The target is a bacterial HTH crp-type domain-containing protein, possibly a single domain of it: MIQLIEQVTFQKLDQRLAAILLRRGPALHTTHQQLADELGSVREVISRLLNDFKEQGAVAVERGKIFVLKETILQQIAQTEGDFSH

The starting binder is a nanobody of 117 residues: QVQLVESGGGLVQPGGSLRLSCAASRSLSSFDFAGWYRQAPGKERESVASHDSDGTIIYADSVKGRFTISRDNAKNTVYLQMNSLKPEDTAVYYCTTKRWDEPPSSWGQGTQVTVSS

This is the structural model for those sequences.
């Protein structure tokens, strides 16, 4: 029971962020702080993840907006299984 | 409840031009975002061009300088002017619109663009 709860809570933040972008896309009017609140994280972590997605060509990031450019990249990130050995 | 109909596709030679249209069932001034997407055989759908109500325009790198997104609010229509077409532009082209914090319109049937000599 406890291991199942921990397994659910270990899903990586980048997977969860990618899933939100796919679900709410292809254009989001949101701030990095609002995404952090939704994901139980902090703004700086969300900003770093979004920059990583941008560098991969998956999104464009503008003030208060996020545009999904290539869903395939986000789908691969969201479908990556978590590694519980960490 | 927004219905979108794509049109204007066809067969064109490399270097040619086409103008795609996306007619909306509601006023475009009530939507925050409009975008054109394409899906080539065996590939995933990708963004081609987008335009929002604040004037932000995003183009895919592969189409910059060749494609232009525009809209005519009086005709409730979003356009994609495609110039200098290449065989790699061959795809089904789709449009979508969205209000912020709402789901986008459902994908329609799209319009086929084929660039072949």
């Amino acid at each position: 029971m406890i291991q199942l709860i921990e397994q659910v809570t270990f899903q990586k933040l980048d997977q969860r962020l990618a899933a939100i972008l796919l679900r709410r896309g292809p254009a989001l009017h949101t701030t990095h702080q609002q995404l952090a609140d939704e994901l139980g994280s902090v703004r700086e972590v969300i900003s770093r993840l979004l920059n990583d997605f941008k560098e991969q060509g998956a999104v464009a990031v503008e003030r208060g907006k996020i545009f999904v450019l290539k869903e395939t990249i986000l789908q691969q990130i969201a479908q990556t299984e978590g590694d519980f050995s960490h | 409840q927004v219905q979108l109909v794509e049109s204007g596709g066809g067969l064109v030679q490399p270097g040619g031009s086409l103008r795609l249209s996306c007619a909306a069932s509601r006023s475009l001034s009530s939507f925050d975002f409009a975008g054109w997407y394409r899906q080539a055989p065996g590939k995933e759908r990708e963004s081609v061009a987008s335009h929002d109500s604040d004037g932000t325009i995003i183009y895919a790198d592969s189409v910059k300088g060749r494609f232009t997104i525009s809209r005519d609010n009086a005709k409730n229509t979003v356009y994609l002017q495609m110039n200098s077409l290449k065989p790699e532009d061959t795809a089904v082209y789709y449009c979508t619109t969205k209000r912020w914090d709402e789901p986008p319109s459902s994908w329609g049937q799209g319009t086929q663009v084929t660039v072949s000599s």

The site on the target combines a loop (G25, P26), exposed strands (A27 to H29, and A60, E62, K65, F67 and V68), the loop at L69, and neighbouring helical residues such as R23, R24, E71 and T72. Numbering runs sequentially along each chain and follows no antibody scheme.

At the start, the nanobody's CDR1 lays F33 against target P26, A27 and F67. CDR2 faces target K65 and F67, CDR3 covers the stretch from R24 to H29, and the framework reaches P26, L69 and T72. All structures and outcomes here are computed, so experiments might tell a different story. Each variant is compared with the template, the best design up to that point.

What happens with D52→W in CDR2 and K98→S in CDR3?

Result: Predicted binding is weaker. In the template, D52 forms a salt bridge with target K65, while K98 hydrogen-bonds to the backbone of target R24 and lies along G25 and A27. The variant removes both charges and cannot be placed reliably on the target. Either change could be responsible.

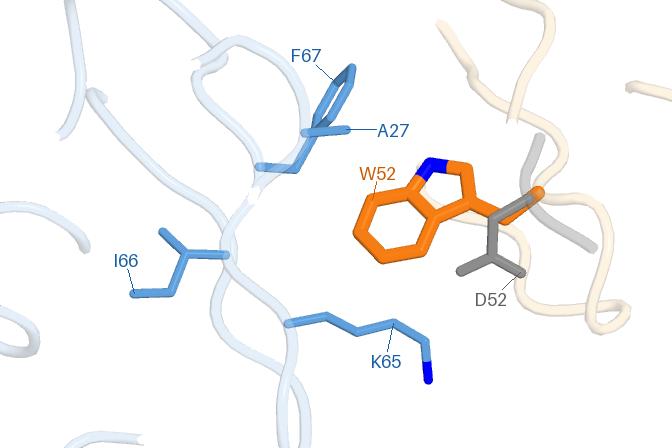
D52→W near target A27, K65, I66 and F67, with the old side chain in gray, the new one in orange and target residues in blue. Throughout, dashed lines are the polar contacts of just the one model drawn; a bond that most other predictions lack is treated as absent in the text.

How does S50→T in CDR2 fare?

Result: Predicted affinity is about the same. Serine only grazes target F67, and so does threonine, despite its extra methyl group.

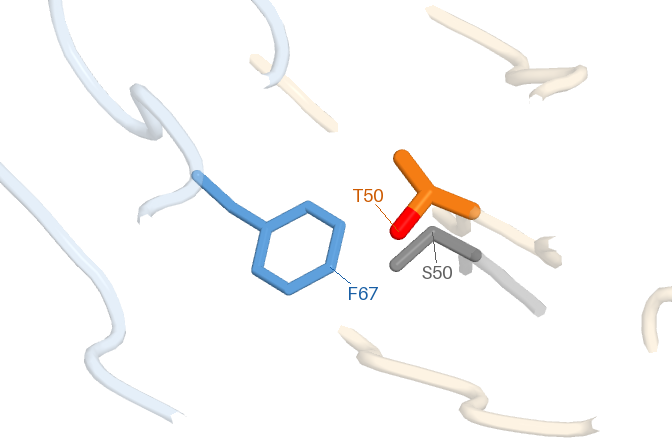
S50→T beside target F67.

What about F33→L in CDR1 with D101→G in CDR3?

Result: The variant is less likely to bind, by the model. It has no dependable position on the target. F33 rested against target P26, A27 and F67, whereas D101 had no lasting contact. Losing the ring is a plausible cause, but glycine could also loosen CDR3.

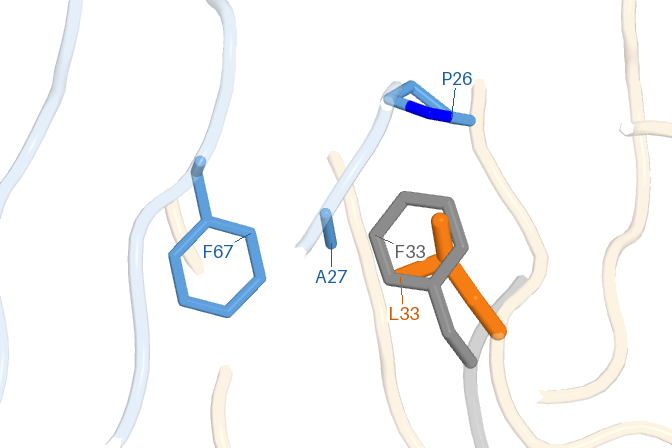
F33→L with target P26, A27 and F67.

What does P104→T do in CDR3?

Result: The modelled interaction is essentially unchanged. Proline sat against target P26, while threonine just brushes R23. Elsewhere, binder Y37 and K98 gain hydrogen bonds to the backbone of target V68 and A27 respectively, and binder R45 forms a salt bridge with target E71. These gains may offset the lost packing.

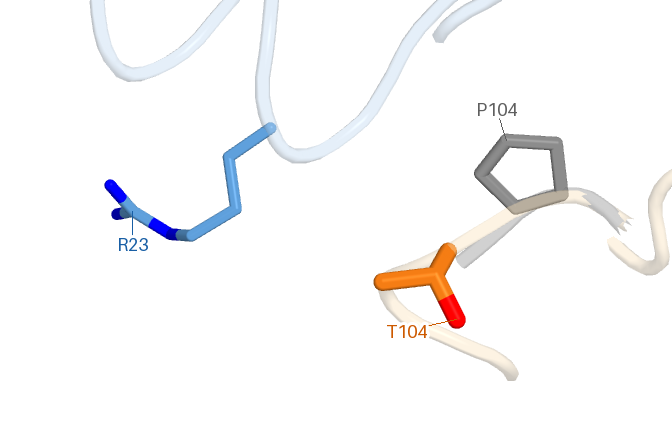
P104→T near target R23, with the old binder laid onto the new pose.

And P103→D together with P104→S?

Result: Predicted binding is stronger, and this variant becomes the template. P103 made no lasting contact, but D103 lightly touches target R23, R24 and G25. S104 gives up the proline's contact with target P26. The new bonds from binder Y37, R45 and K98 appear again, though they brought no net gain with P104→T. A negative charge near the target's arginines may help, as may a less constrained loop, but the two changes cannot be credited separately.

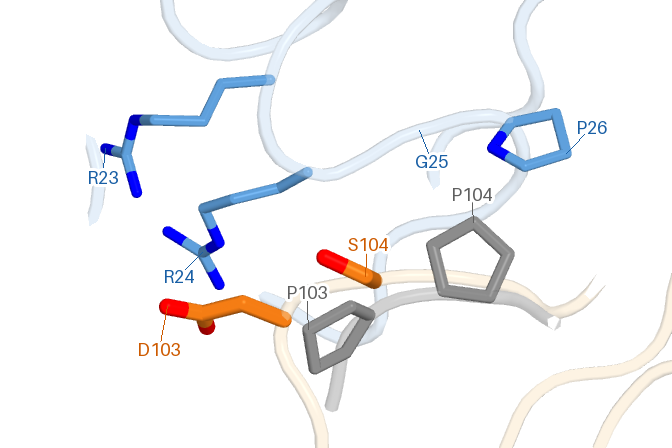
P103→D and P104→S beside target R23, R24, G25 and P26.

How does S50→Y compare?

Result: Predicted affinity is lower. Tyrosine lies against target F67 and L69, where serine hardly reached F67. The added contact does not explain the loss, though a large ring may be awkward to accommodate here.

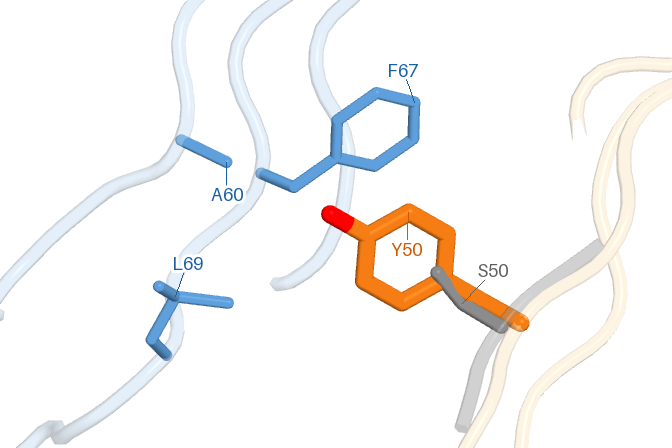
S50→Y with target A60, F67 and L69.

What follows from T96→S in CDR3?

Result: The modelled interaction gets weaker. Both residues skim target P26, but binder F33 loses its contact with that proline, and Y37 loses its hydrogen bond to target V68. Threonine's methyl group may help hold the surrounding side chains in place.

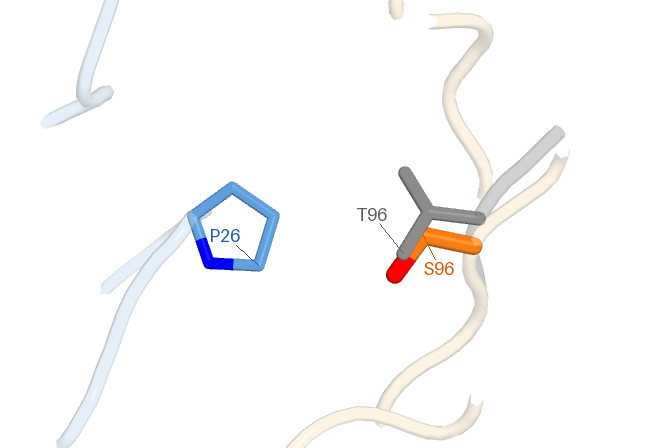
T96→S next to target P26.

What is the effect of S105→Q in CDR3?

Result: The variant is predicted to bind much more weakly. Glutamine rests against target P26 as serine did, but the interface shifts around it. Binder Y37 leaves P26, K98 loses its bond to target A27, and W100 leaves target L28. New hydrogen bonds from binder E44 to target T72 and from binder D52 to target H29 do not compensate. The longer side chain may crowd the target's loop.

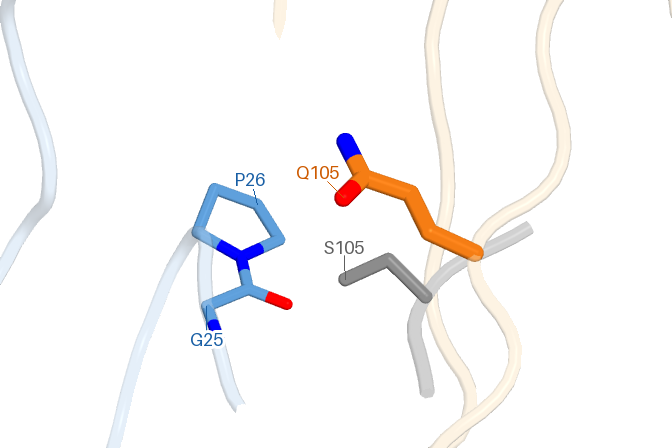
S105→Q with target G25 and P26.

How does T56→S in CDR2 turn out?

Result: Predicted binding is weaker. Serine trades threonine's packing against target F67 for a hydrogen bond to E62. Binder D52 also stops lying against target K65. Nonpolar contact seems to be worth more here than an exposed hydrogen bond.

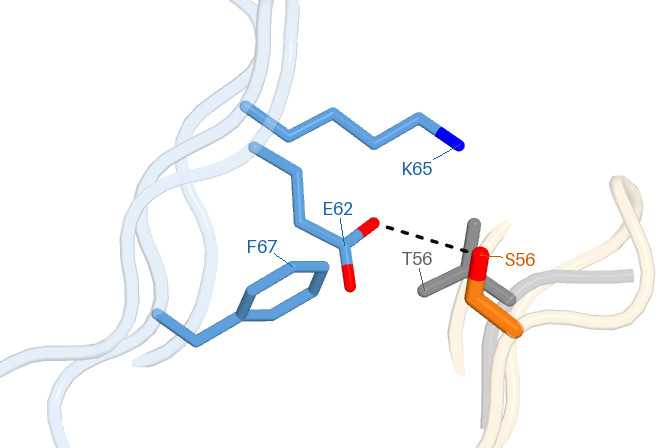
T56→S among target E62, K65 and F67.

And T56→I?

Result: This variant is predicted to bind more tightly and becomes the template. Isoleucine keeps the contact with target F67 and extends it to E62. It is branched like threonine but larger and nonpolar, which probably lets it cover the strand surface better.

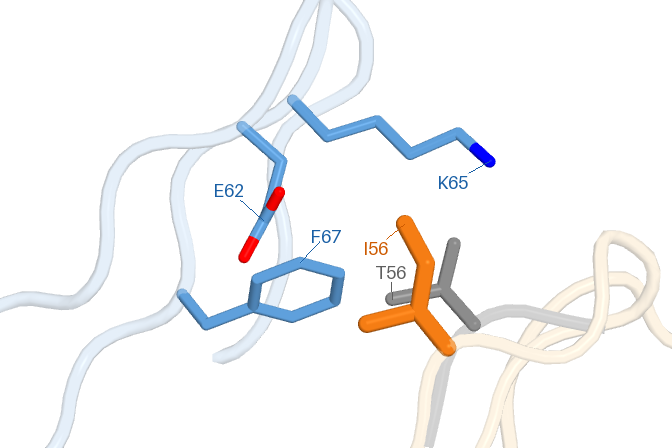
T56→I among target E62, K65 and F67.

What does F31→I do in CDR1?

Result: Predicted affinity hardly moves, so the template stays. Neither side chain holds a contact with the target. A salt bridge appears between binder D103 and target R23, without a clear benefit.

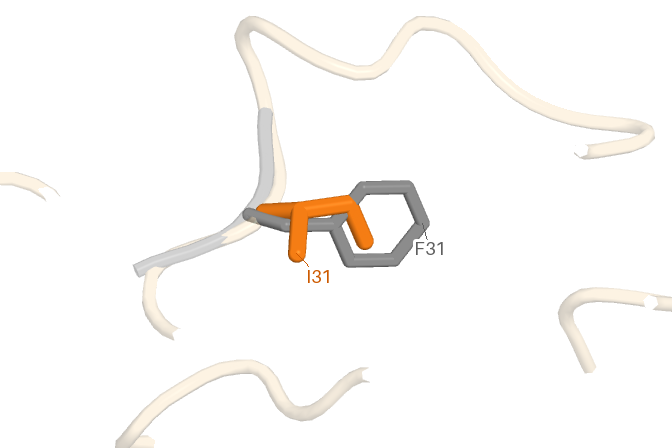
F31→I, with no target residue close enough to draw.

What about F33→I with D54→S in CDR2?

Result: The modelled interaction gets much weaker. I33 keeps target A27 and F67 and reaches H29, but loses P26. S54 gives up the salt bridge with target K65. Binder D32 picks up target K65 and H29, and Y37 bonds to the backbone of target P26. However, binder W100 leaves target A27 and R45 loses a backbone hydrogen bond with target E71.

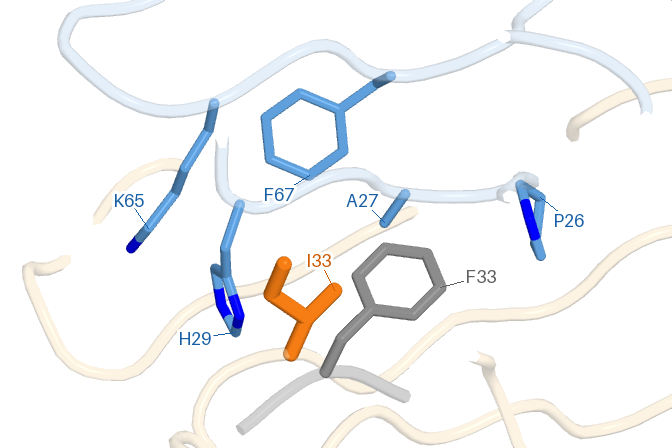
F33→I with target P26, A27, H29, K65 and F67.

How does F33→I behave alone?

Result: Predicted binding is far weaker. Isoleucine again touches target A27 and F67 but misses P26. Binder S50 and I58 gain contacts on the target's strands, while framework E44 leaves target Q75 and R45 loses its backbone bond with target E71. This change is enough for a large loss, suggesting that the flat ring spans P26 and F67 in a way isoleucine cannot.

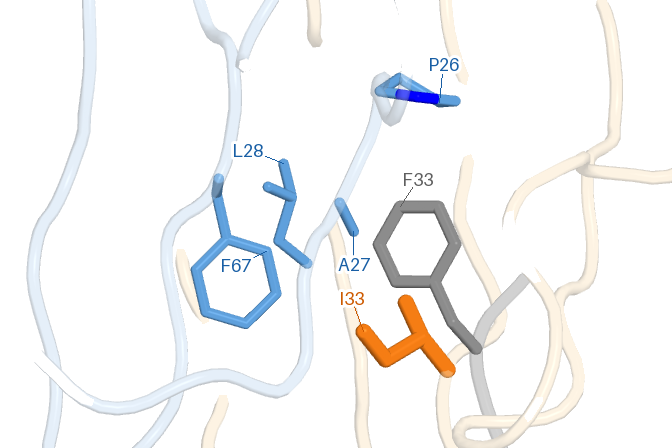
F33→I with target P26, A27, L28 and F67.

What happens with F33→K and S105→A?

Result: The variant is much less likely to bind, by the model. No reliable arrangement of the complex emerges. Lysine brings a charge to the position facing the target's nonpolar P26, A27 and F67, which is the likelier problem. S105 only grazed target G25 and P26 in this template, though alanine's own effect is unknown.

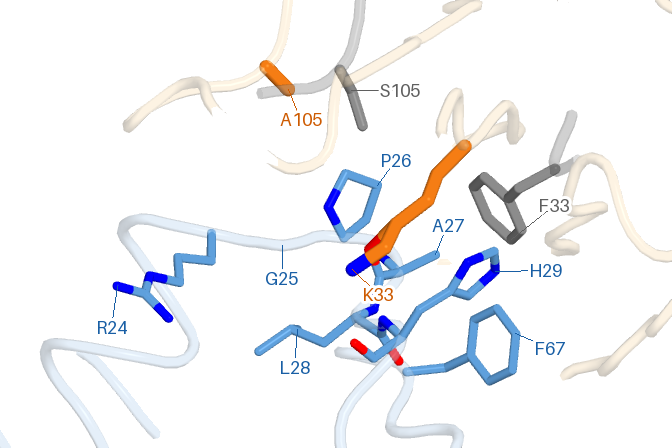
F33→K and S105→A with the target's R24 to H29 stretch and F67.

How do T96→A and S105→R fare together?

Result: Predicted affinity is far lower, and the binder's position becomes uncertain. Both original residues lightly touched target P26, and S105 also G25. Shrinking 96 and enlarging 105 each hurt in earlier variants, so both may contribute.

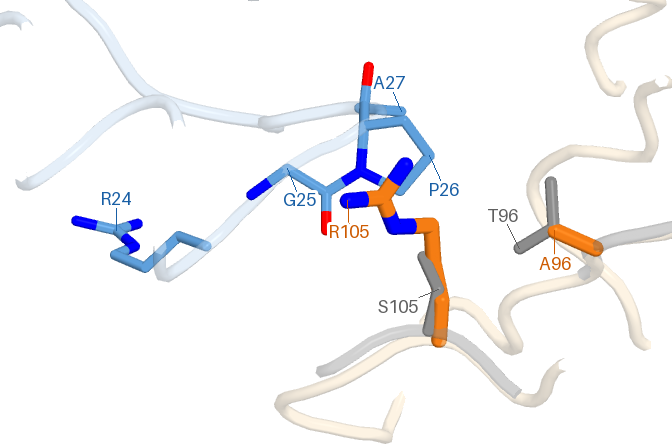
S105→R and T96→A near target R24 to A27, with the variant laid onto the earlier design's pose.

What about I58→T in CDR2 with W100→Q in CDR3?

Result: Predicted binding is much weaker. I58 lay against target F67, and W100 covered target A27, H29 and K65. With smaller, polar residues at both positions, the model cannot settle on a binding mode. Lost nonpolar surface is a likely cause, though each change's share is unknown.

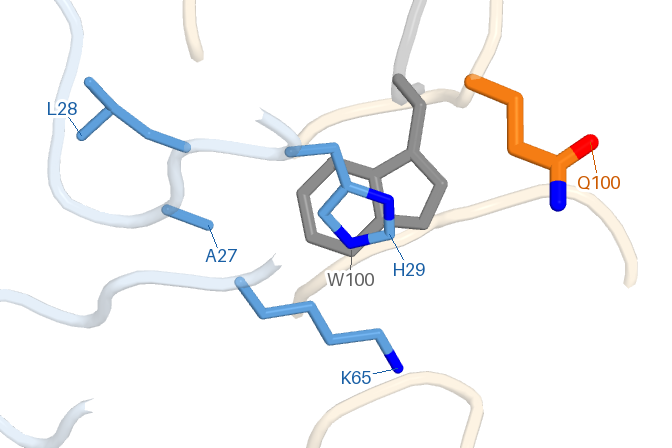
W100→Q with target A27, L28, H29 and K65.

And W100→L by itself?

Result: The variant is predicted to bind far more weakly. Leucine keeps none of tryptophan's contacts with target A27, H29 and K65. Binder D32 gains a hydrogen bond to target H29, but framework E44 and R45 lose their packing with target Q75 and backbone bond with E71, respectively. Being hydrophobic is apparently not enough without the reach of the broad ring.

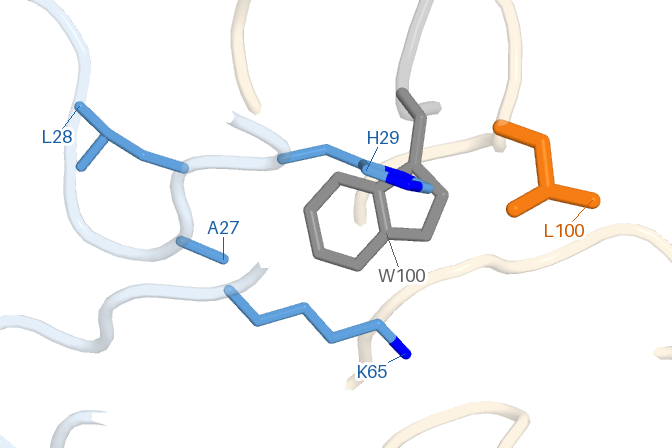
W100→L with target A27, L28, H29 and K65.

What does S105→G do?

Result: Predicted affinity is higher, and this becomes the template. Serine brushed target G25 and P26, whereas glycine forms a hydrogen bond with G25, backbone to backbone. Binder T96 now sits firmly against target P26, although E44 leaves target Q75. Removing the side chain probably lets the two backbones approach, consistent with the crowding suspected for glutamine.

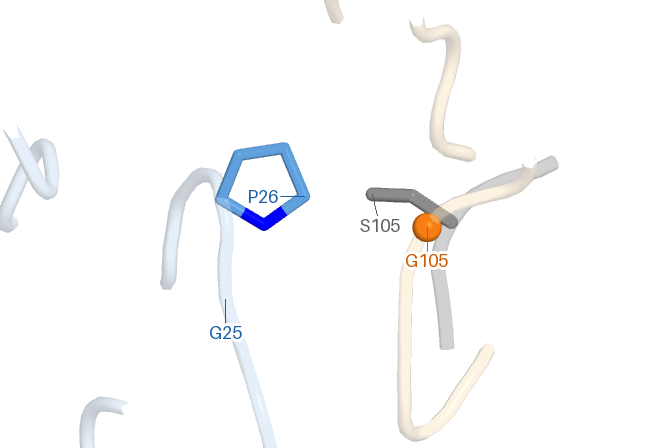
S105→G beside target G25 and P26.

How does D52→W behave alone?

Result: The modelled interaction gets far weaker. Aspartate formed a salt bridge with target K65 and lay against F67, and with tryptophan there is no trustworthy placement. This change is damaging even with binder K98 intact, probably through lost charge pairing, added bulk or both.

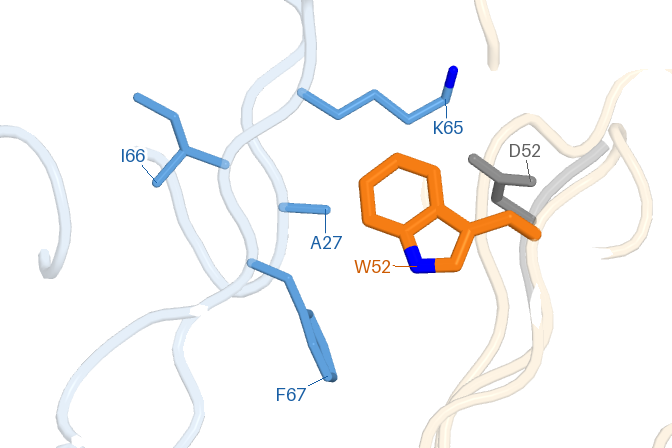
D52→W near target A27, K65, I66 and F67.

The best design carries T56→I, P103→D, P104→S and S105→G: QVQLVESGGGLVQPGGSLRLSCAASRSLSSFDFAGWYRQAPGKERESVASHDSDGIIIYADSVKGRFTISRDNAKNTVYLQMNSLKPEDTAVYYCTTKRWDEDSGSWGQGTQVTVSS

It is predicted to bind much more tightly than the starting nanobody, and its modelled interface is well defined.

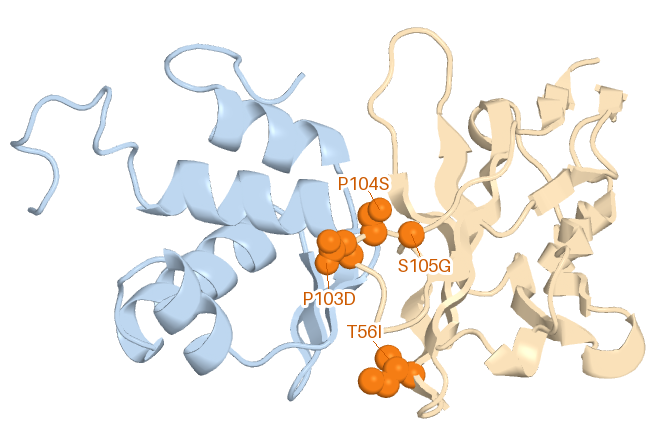
The whole final complex, with the target in pale blue, the binder in pale orange and side chains that differ from the start as orange spheres.

For this target, the predictions favor broad aromatic side chains at binder positions 33 and 100: phenylalanine over target P26, A27 and F67, and tryptophan across A27 to H29 and K65. Branched nonpolar residues suit the area around target F67, with isoleucine preferred at binder 56 and retained at 58. Target K65 is met by binder D52 and D54, with the clearer evidence for D52.

At the target's G25 and P26 loop, the predictions favor a close approach, with glycine at binder 105, threonine at 96 and the D103 and S104 pair nearby. Binder K98 bonds to the target backbone, and framework Y37, E44, R45, S47 and W107 complete the interface, though none of these was changed alone. The changes to avoid are smaller aliphatic replacements for the rings at 33 and 100, serine at 56 or 96, bulky rings at 50 or 52, and long side chains at 105.